# Mutating a nanobody against a nuclear transport factor 2 family protein

A glycine, the one amino acid without a side chain, sits in a loop beside the helices that form most of this binding site. The target is a nuclear transport factor 2 family protein from Henriciella, possibly a single domain of it. All structures and binding effects here are computed by a predictive model, not measured.

Target sequence: MSRETLKAVGETLVAANNDGSYKKLIDTIYDADCVSVESAPPPGGSAEAHGVEAIKGKWAWWEDNHDVHDTAAAGPYLHGEDRFGVVFSIDVTNKASGERVKMQEIALYTVKNGKIVREEFFY

Starting nanobody: EVQLVESGGGLVQAGGSLRLSCVASGIINDDDLMAWYRQPPGNERDWVATIFDDVALYADSVKGRFTVSRDNAKNTLYLQMNSLEPEDTATYYCWDRKNLIWGQGTLVTVSS

Modelled complex:
Amino acid sequence: MSRETLKAVGETLVAANNDGSYKKLIDTIYDADCVSVESAPPPGGSAEAHGVEAIKGKWAWWEDNHDVHDTAAAGPYLHGEDRFGVVFSIDVTNKASGERVKMQEIALYTVKNGKIVREEFFY
Amino acid sequence: EVQLVESGGGLVQAGGSLRLSCVASGIINDDDLMAWYRQPPGNERDWVATIFDDVALYADSVKGRFTVSRDNAKNTLYLQMNSLEPEDTATYYCWDRKNLIWGQGTLVTVSS
Repeated sequence: MSRETLKAVGETLVAANNDGSYKKLIDTIYDADCVSVESAPPPGGSAEAHGVEAIKGKWAWWEDNHDVHDTAAAGPYLHGEDRFGVVFSIDVTNKASGERVKMQEIALYTVKNGKIVREEFFY
Repeated sequence: EVQLVESGGGLVQAGGSLRLSCVASGIINDDDLMAWYRQPPGNERDWVATIFDDVALYADSVKGRFTVSRDNAKNTLYLQMNSLEPEDTATYYCWDRKNLIWGQGTLVTVSS
């Protein structure tokens, strides 16, 4: 996989996140068996979600539980031959608690055959 | 096997317009992700625009001036470039994610 191809995958992900169209990426650039890893597991759950259906479930849960004021993605930052990092800036309010959270997190994406096969979040 | 061929580049005055075409030698599906990139002289390739499904995404530097579109019946991706500026001078490349292929590029030169 060329550096240009790795960069193109990363730029697609960043652009779609900044535009708010990231949910359509799952049918386009995610591998069906993609593994998503959170820094902390949700209550009663696992830090790992296996496959695109589990990832969709995480996105649906997040949207149901948060009011989004602002988000931004910075990158991609290429790493090795098959990975790129992204810095996410998040400004949300948890609907249940009313707590407003402003934070940044780092995501590391692994690419195989032009598809994202792993995403890891650090926060 | 599948190839991408860009055309429509050339010399244009600042403020002018060009329409680039990228013809694929194979079938393009609506759910294929395709993109335009550009490489200014002596620099890396920069993202310009991406199209997938009914979504078009643009780099901030070209928003409002460039429009990406495609015609699947002609297996062709387009880039309409308006209000061109000297900083838009670059070799423009077409990319197809499904086949992991790049075109060979078409040169756009914007003179002041």

Numbering runs sequentially along each chain, with no antibody scheme. Each round mutates the baseline, the best design so far, and is compared with it.

The starting nanobody touches the target with all three CDR loops and with its framework. In the framework, Tyr37 and Trp102 flank the target's Ala8 and hydrogen-bond to its Glu11 and Thr5, respectively, while Glu44 forms a salt bridge with its Lys7.

## Round 1: F52T

Problem: What happens when CDR2 trades a phenylalanine for a small, polar threonine?

Solution: F52T is predicted to weaken binding. The binder's Phe52 rests against the target's Lys24, Leu25 and Thr28, and the mutant cannot be placed with confidence. Losing the ring may leave that helical surface poorly covered in this design. The baseline stays.

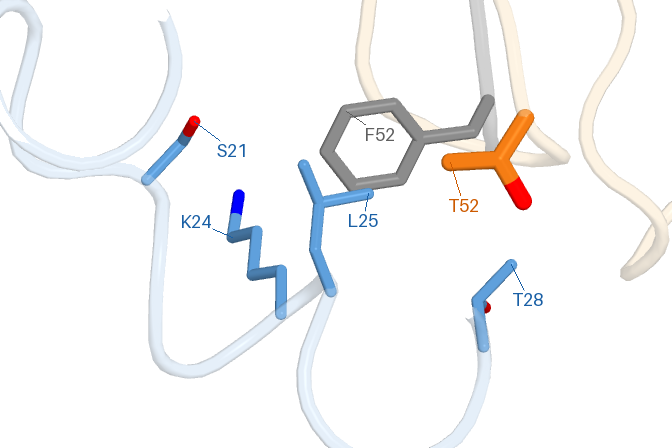
F52T near the target's Lys24, Leu25 and Thr28, with the old side chain gray, the new one orange and target residues blue. The close-ups each come from a single predicted structure, whose polar contacts are dashed; the text goes by what most predictions agree on, which may be fewer bonds.

## Round 2: L57I

Problem: Can isoleucine stand in for its isomer leucine in CDR2?

Solution: Predicted binding is weaker with L57I, so it is dropped. Leu57 lies over the target's Ala15, Ala16 and Asp19, and no reliable pose emerges for the mutant. Isoleucine is similarly hydrophobic but branches nearer the backbone, which suggests that shape matters here.

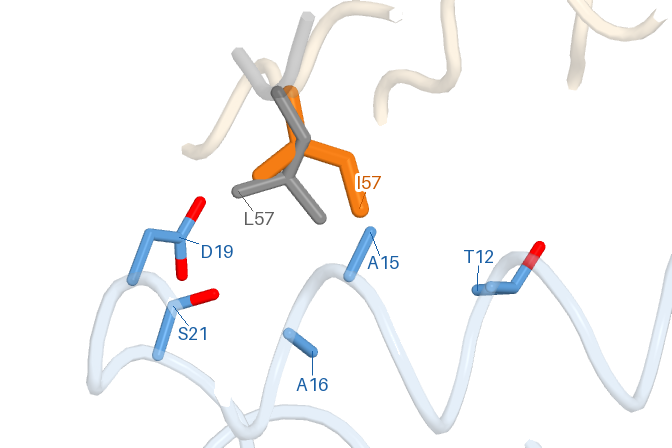
L57I beside the target's Ala15, Ala16 and Asp19.

## Round 3: L57H

Problem: How does a histidine fare at the same position?

Solution: L57H is predicted to impair binding severely and is discarded. The mutant's placement is uncertain, but a polar ring is plausibly a poorer partner than leucine for the methyl groups of the target's Ala15 and Ala16.

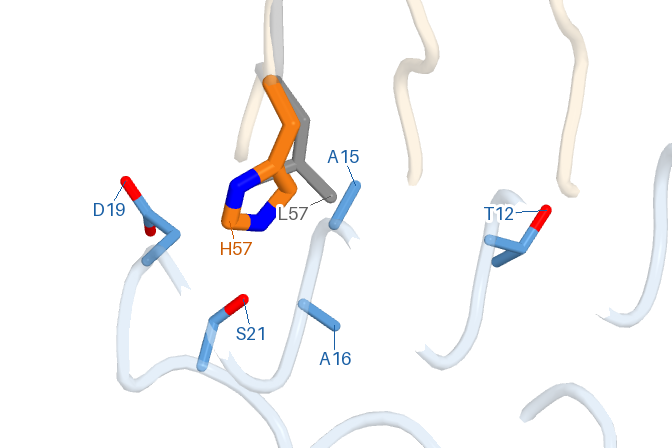
L57H, laid onto the baseline pose, near the target's Ala15, Ala16 and Asp19.

## Round 4: F52M and L100M

Problem: What do two flexible methionines do, one in CDR2 and one in CDR3?

Solution: With F52M and L100M, the nanobody is predicted to bind far worse. The pair replaces the ring on the target's Lys24, Leu25 and Thr28, and the leucine on its loop residues Asn113 and Gly114. No dependable pose results, and neither mutation can be blamed alone. Both are dropped.

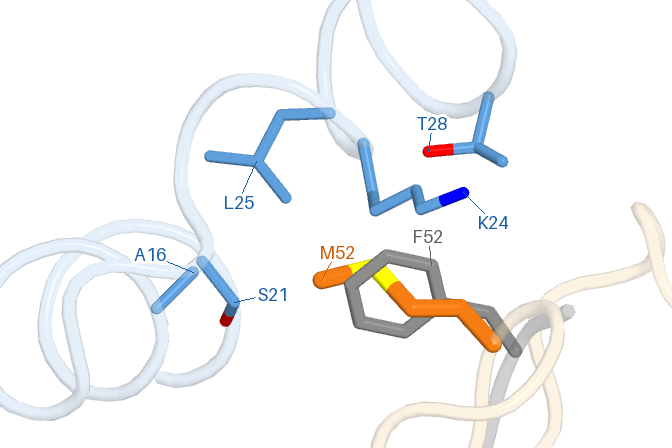
F52M near the target's Lys24, Leu25 and Thr28.

## Round 5: L57Y and R97F

Problem: How does the design respond to new aromatic rings in CDR2 and CDR3?

Solution: L57Y with R97F is expected to hurt binding badly, leaving the baseline unchanged. Arg97 packs against the target's Ile29 and hydrogen-bonds to the backbone of Thr28 and Gly114. A phenylalanine side chain cannot make such bonds, and tyrosine may be too bulky for Leu57's alanine patch. Without a trustworthy pose, both explanations are tentative.

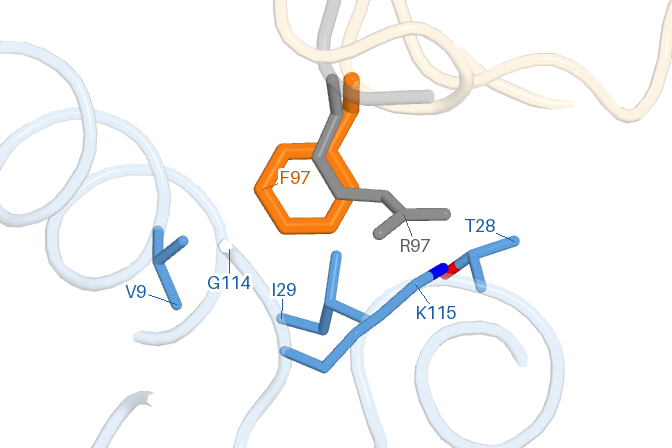
R97F near the target's Thr28, Ile29 and Gly114.

## Round 6: L33P and D54S

Problem: What follows from a proline in CDR1 and a serine in CDR2?

Solution: L33P and D54S together are predicted to weaken binding greatly, and neither is kept. Leu33 touches the target's Thr12 and Thr28, while Asp54 forms a salt bridge with its Lys24. Proline could distort the backbone and serine removes the charge, but the mutant's position is too uncertain to show either effect.

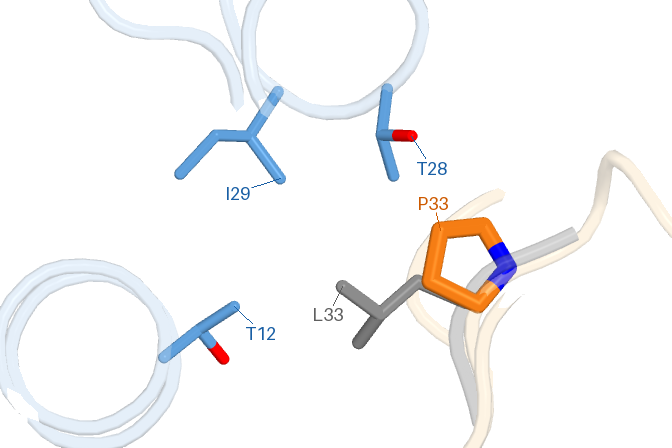
L33P, overlaid on the baseline pose, with the target's Thr12, Thr28 and Ile29.

## Round 7: D31T and R97K

Problem: What if CDR1 loses an acid while CDR3 exchanges one positive residue for another?

Solution: Predicted binding is much weaker with D31T and R97K, and the baseline holds. Asp31 only grazes the target's Thr28, whereas Arg97 bonds to the backbone of both Thr28 and Gly114. Lysine may not reproduce that geometry despite its charge, although the mutant has no convincing pose and Thr31 could contribute.

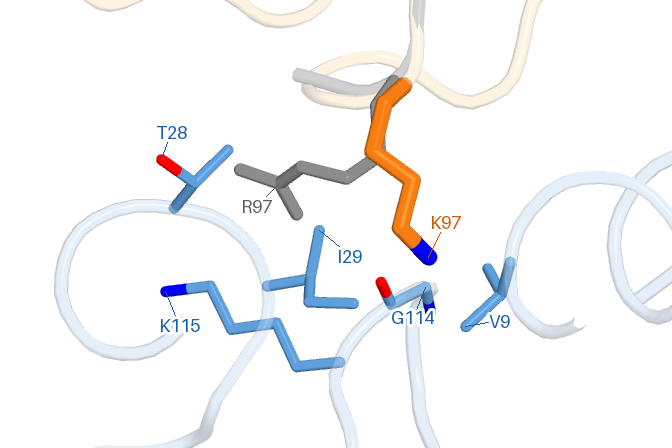
R97K, placed on the baseline pose, near the target's Thr28, Ile29 and Gly114.

## Round 8: V55R and L57K

Problem: How does CDR2 behave with two added positive charges?

Solution: The V55R and L57K mutant is predicted to bind far worse and is set aside. Val55 sits against the target's Ser21 and Lys24, and Leu57 against Ala15, Ala16 and Asp19. Long, charged side chains may suit these packing roles poorly, even with an acid nearby, but no firm pose is available to confirm it.

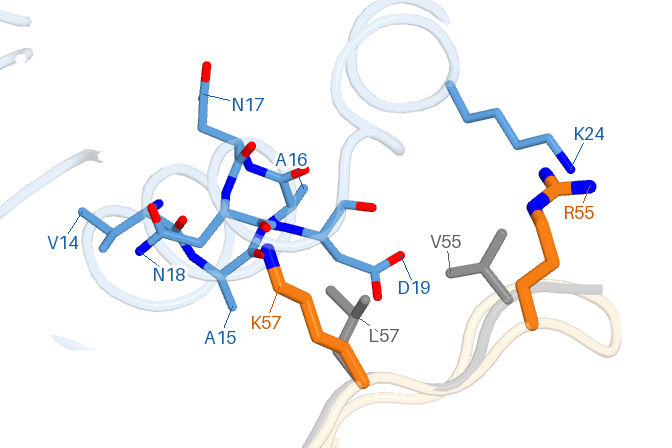
L57K and V55R, superimposed on the baseline pose, near the target's Ala15, Ala16, Asp19 and Lys24.

## Round 9: F52T and R97H

Problem: What does the threonine from round 1 do alongside a histidine in CDR3?

Solution: F52T with R97H is predicted to strengthen binding greatly, and the pair enters the baseline. Thr52 keeps only the target's Leu25 from the phenylalanine's contacts. His97 retains the packing on Ile29 and the hydrogen bond to the Gly114 backbone, and now packs against Thr28 instead of bonding to it. The binder's Tyr37 gains a hydrogen bond to the backbone of the target's Ala8.

Since F52T alone is predicted to hurt, the histidine makes the difference in this pairing, perhaps by combining a compact packing surface with a hydrogen bond. Whether it would help with Phe52 still present is untested.

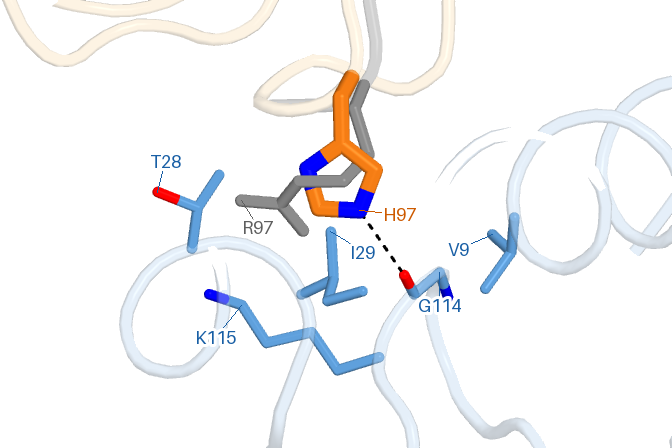
R97H near the target's Thr28, Ile29 and Gly114.

## Round 10: N29D

Problem: What is the effect of turning a CDR1 amide into an acid?

Solution: N29D is predicted to improve binding and is carried forward. Neither Asn29 nor Asp29 makes steady contact with the target, although the binder's Arg45 now packs against the target's Glu4. The effect is presumably indirect, and the contacts do not explain it.

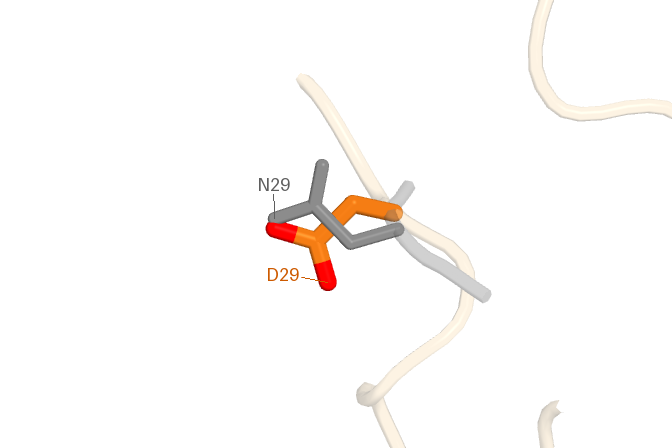
N29D, with no target residue close enough to be drawn.

## Round 11: L57T

Problem: How does the smaller threonine compare with leucine at position 57?

Solution: L57T is expected to hurt binding, so leucine stays. Thr57 still touches the target's Asp19 but loses Ala15 and Ala16, while the binder's Leu33 regains a contact with the target's Thr12. Together with the other substitutions here, this suggests that the alanines need leucine's reach, shape and nonpolar tip.

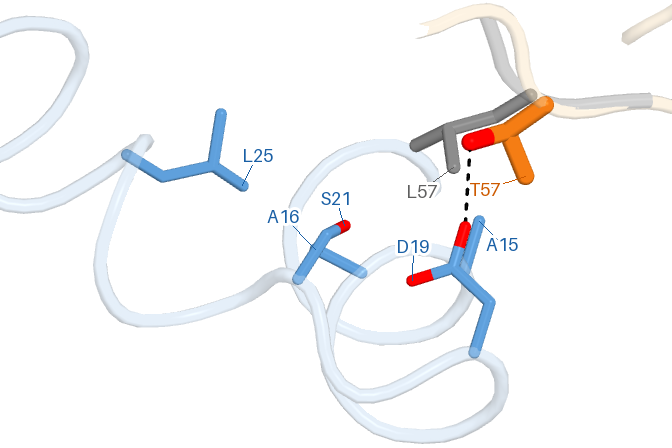
L57T beside the target's Ala15, Ala16 and Asp19.

## Round 12: L33K and W95F

Problem: What comes of a lysine in CDR1 and a smaller aromatic ring in CDR3?

Solution: L33K with W95F is predicted to impair binding sharply, and both are discarded. In the baseline, Leu33 rests on the target's Thr28 and Trp95 on its Ala8. Adding a charge at one packing position and shrinking the other could each be costly, but the mutant cannot be docked reliably.

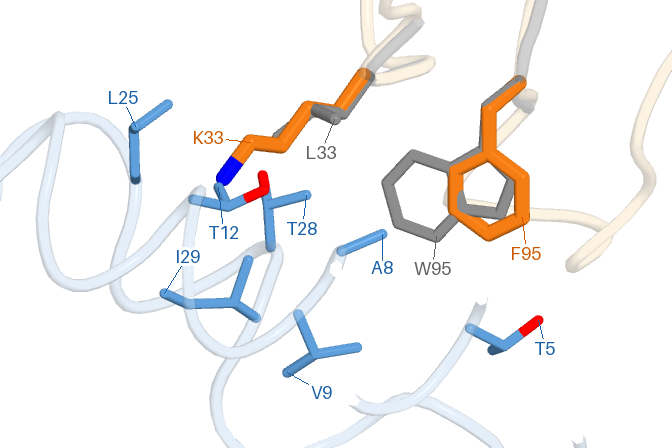
L33K and W95F, laid onto the baseline pose, near the target's Ala8, Val9, Thr12 and Thr28.

## Round 13: W95Y and L100Q

Problem: How does CDR3 fare with two more polar side chains?

Solution: Predicted binding is far weaker with W95Y and L100Q, so the baseline stands. Trp95 covers the target's Ala8, and Leu100 its Asn113 and Gly114. Both replacements offer less nonpolar surface, a possible cause, though the pose is unresolved and their effects cannot be separated.

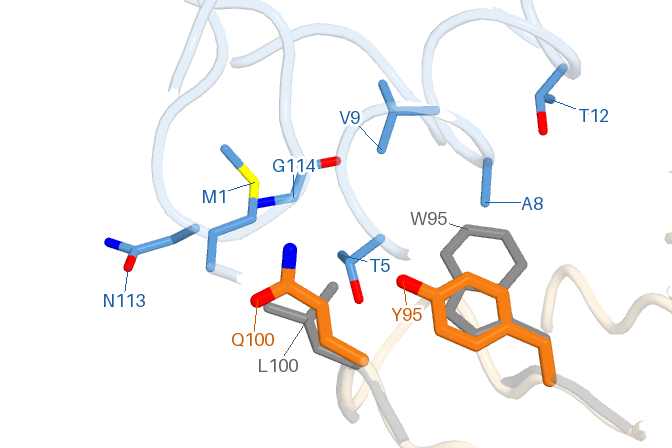
L100Q and W95Y, overlaid on the baseline pose, near the target's Ala8, Val9, Asn113 and Gly114.

## Round 14: L100Y

Problem: What does a tyrosine do at position 100?

Solution: L100Y is predicted to weaken binding greatly and is not kept. Leu100 fits against the target's Asn113 and Gly114, where the glycine allows a close approach to the backbone. The mutant's pose is unclear, but a long, rigid ring may fit this loop less well than leucine.

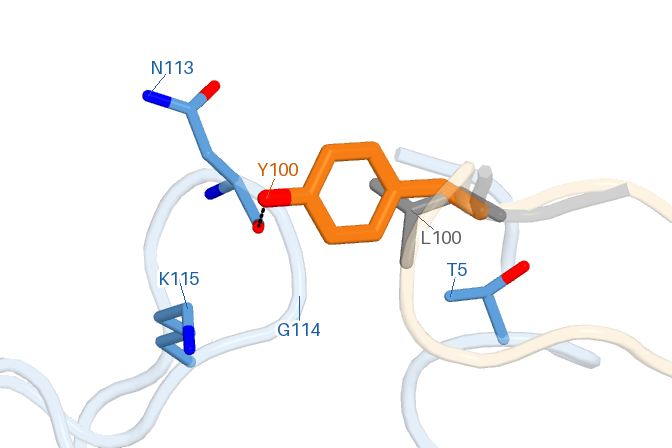
L100Y near the target's Asn113, Gly114 and Lys115.

## Round 15: D32Y and A56T

Problem: What happens with larger side chains at position 32 in CDR1 and position 56 in CDR2?

Solution: With D32Y and A56T the nanobody is predicted to bind better, and both join the baseline. Neither position touches the target steadily, before or after. The binder's Leu33 picks up the target's Thr12, while Tyr37 loses its bond to the Ala8 backbone, Arg45 leaves Glu4 and Trp47 leaves Glu11. These shifts do not account for the gain, and neither mutation can take sole credit.

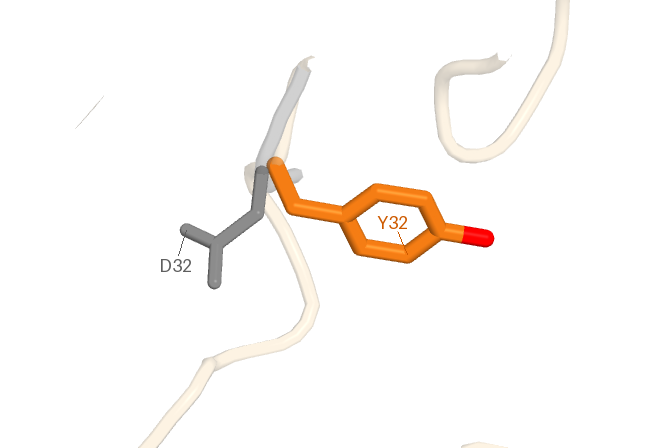
D32Y, with no target residue near enough to be shown.

## Round 16: D54R

Problem: What does reversing a charge in CDR2 do?

Solution: D54R is predicted to impair binding, so aspartate stays. Asp54 now only brushes the target's Lys24, whereas Arg54 packs against it and hydrogen-bonds to its backbone. However, the binder's Val55 shifts from the target's Ser21 and Lys24 to Leu25, and Leu33 loses Thr12. Disturbed packing and neighboring positive charges may outweigh the new bond.

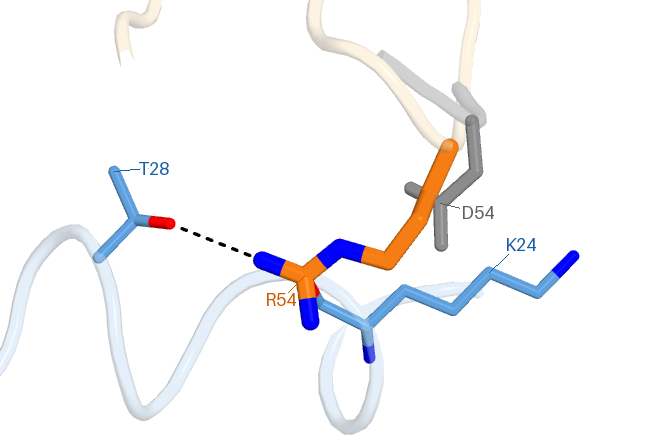
D54R near the target's Lys24 and Thr28.

## Round 17: L33I and L100E

Problem: How do an isoleucine in CDR1 and a glutamate in CDR3 perform together?

Solution: L33I with L100E is expected to hurt binding, and the baseline remains. Ile33 keeps the target's Thr12 and Thr28 and adds Leu25. Glu100 keeps Asn113 and Gly114 and adds a hydrogen bond to the Gly114 backbone, while the binder's Tyr37 gains packing on the target's Glu11. The extra contacts do not explain the decline; one possibility is the cost of stripping water from a charged glutamate.

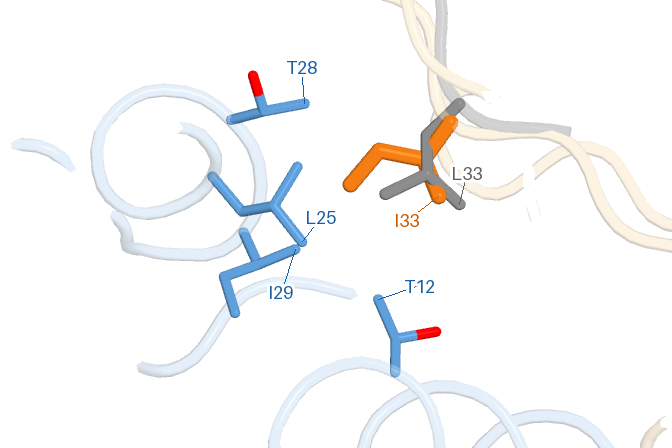
L33I near the target's Thr12, Leu25 and Thr28.

## The final design: N29D, D32Y, F52T, A56T and R97H

The best design is the baseline from round 15. It has a confidently modelled interface and is predicted to bind far better than the starting nanobody.

Final nanobody: EVQLVESGGGLVQAGGSLRLSCVASGIIDDDYLMAWYRQPPGNERDWVATITDDVTLYADSVKGRFTVSRDNAKNTLYLQMNSLEPEDTATYYCWDHKNLIWGQGTLVTVSS

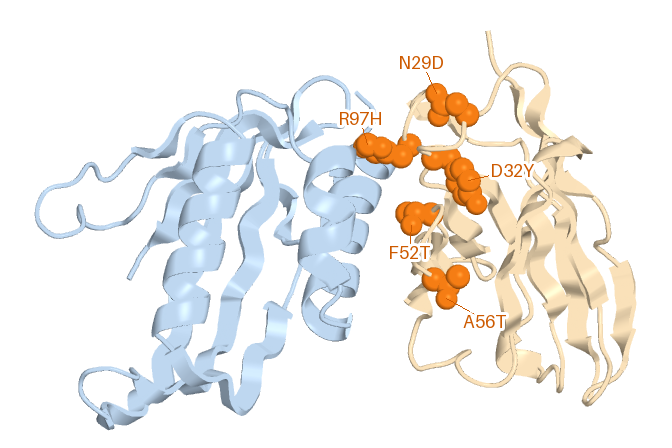
The whole final complex, with the target pale blue, the binder pale orange and the side chains that differ from the start as orange spheres.

## What this target wants from a binder

The predictions favor nonpolar cover for the target's small helical residues. The binder's Leu57 lies on Ala15 and Ala16, Trp47 on Ala15, Trp95 on Ala8 and Val9, Leu33 on Thr12 and Thr28, and Val55 on Ser21 and Lys24. Leu100 covers the loop at Asn113 and Gly114. The case for leucine is clearest at 57 and 100, where single mutations are predicted to hurt; positions 33, 55 and 95 are tested only in pairs.

At position 97, the predictions favor a histidine that packs against the target's Thr28 and Ile29 and bonds to the Gly114 backbone, accompanied by a small Thr52 on Leu25. The framework contacts of Tyr37, Glu44, Arg45 and Trp102 with the target's first helix persist, though none is tested by mutation. Away from the interface, Asp29 and the pair Tyr32 and Thr56 are favored for unclear reasons.

The predictions argue against polar or differently shaped side chains at 57, tyrosine at 100, arginine at 54, and F52T without its histidine partner. They also warn against judging a mutation by its new contacts, since a design can gain several and still be predicted to bind worse.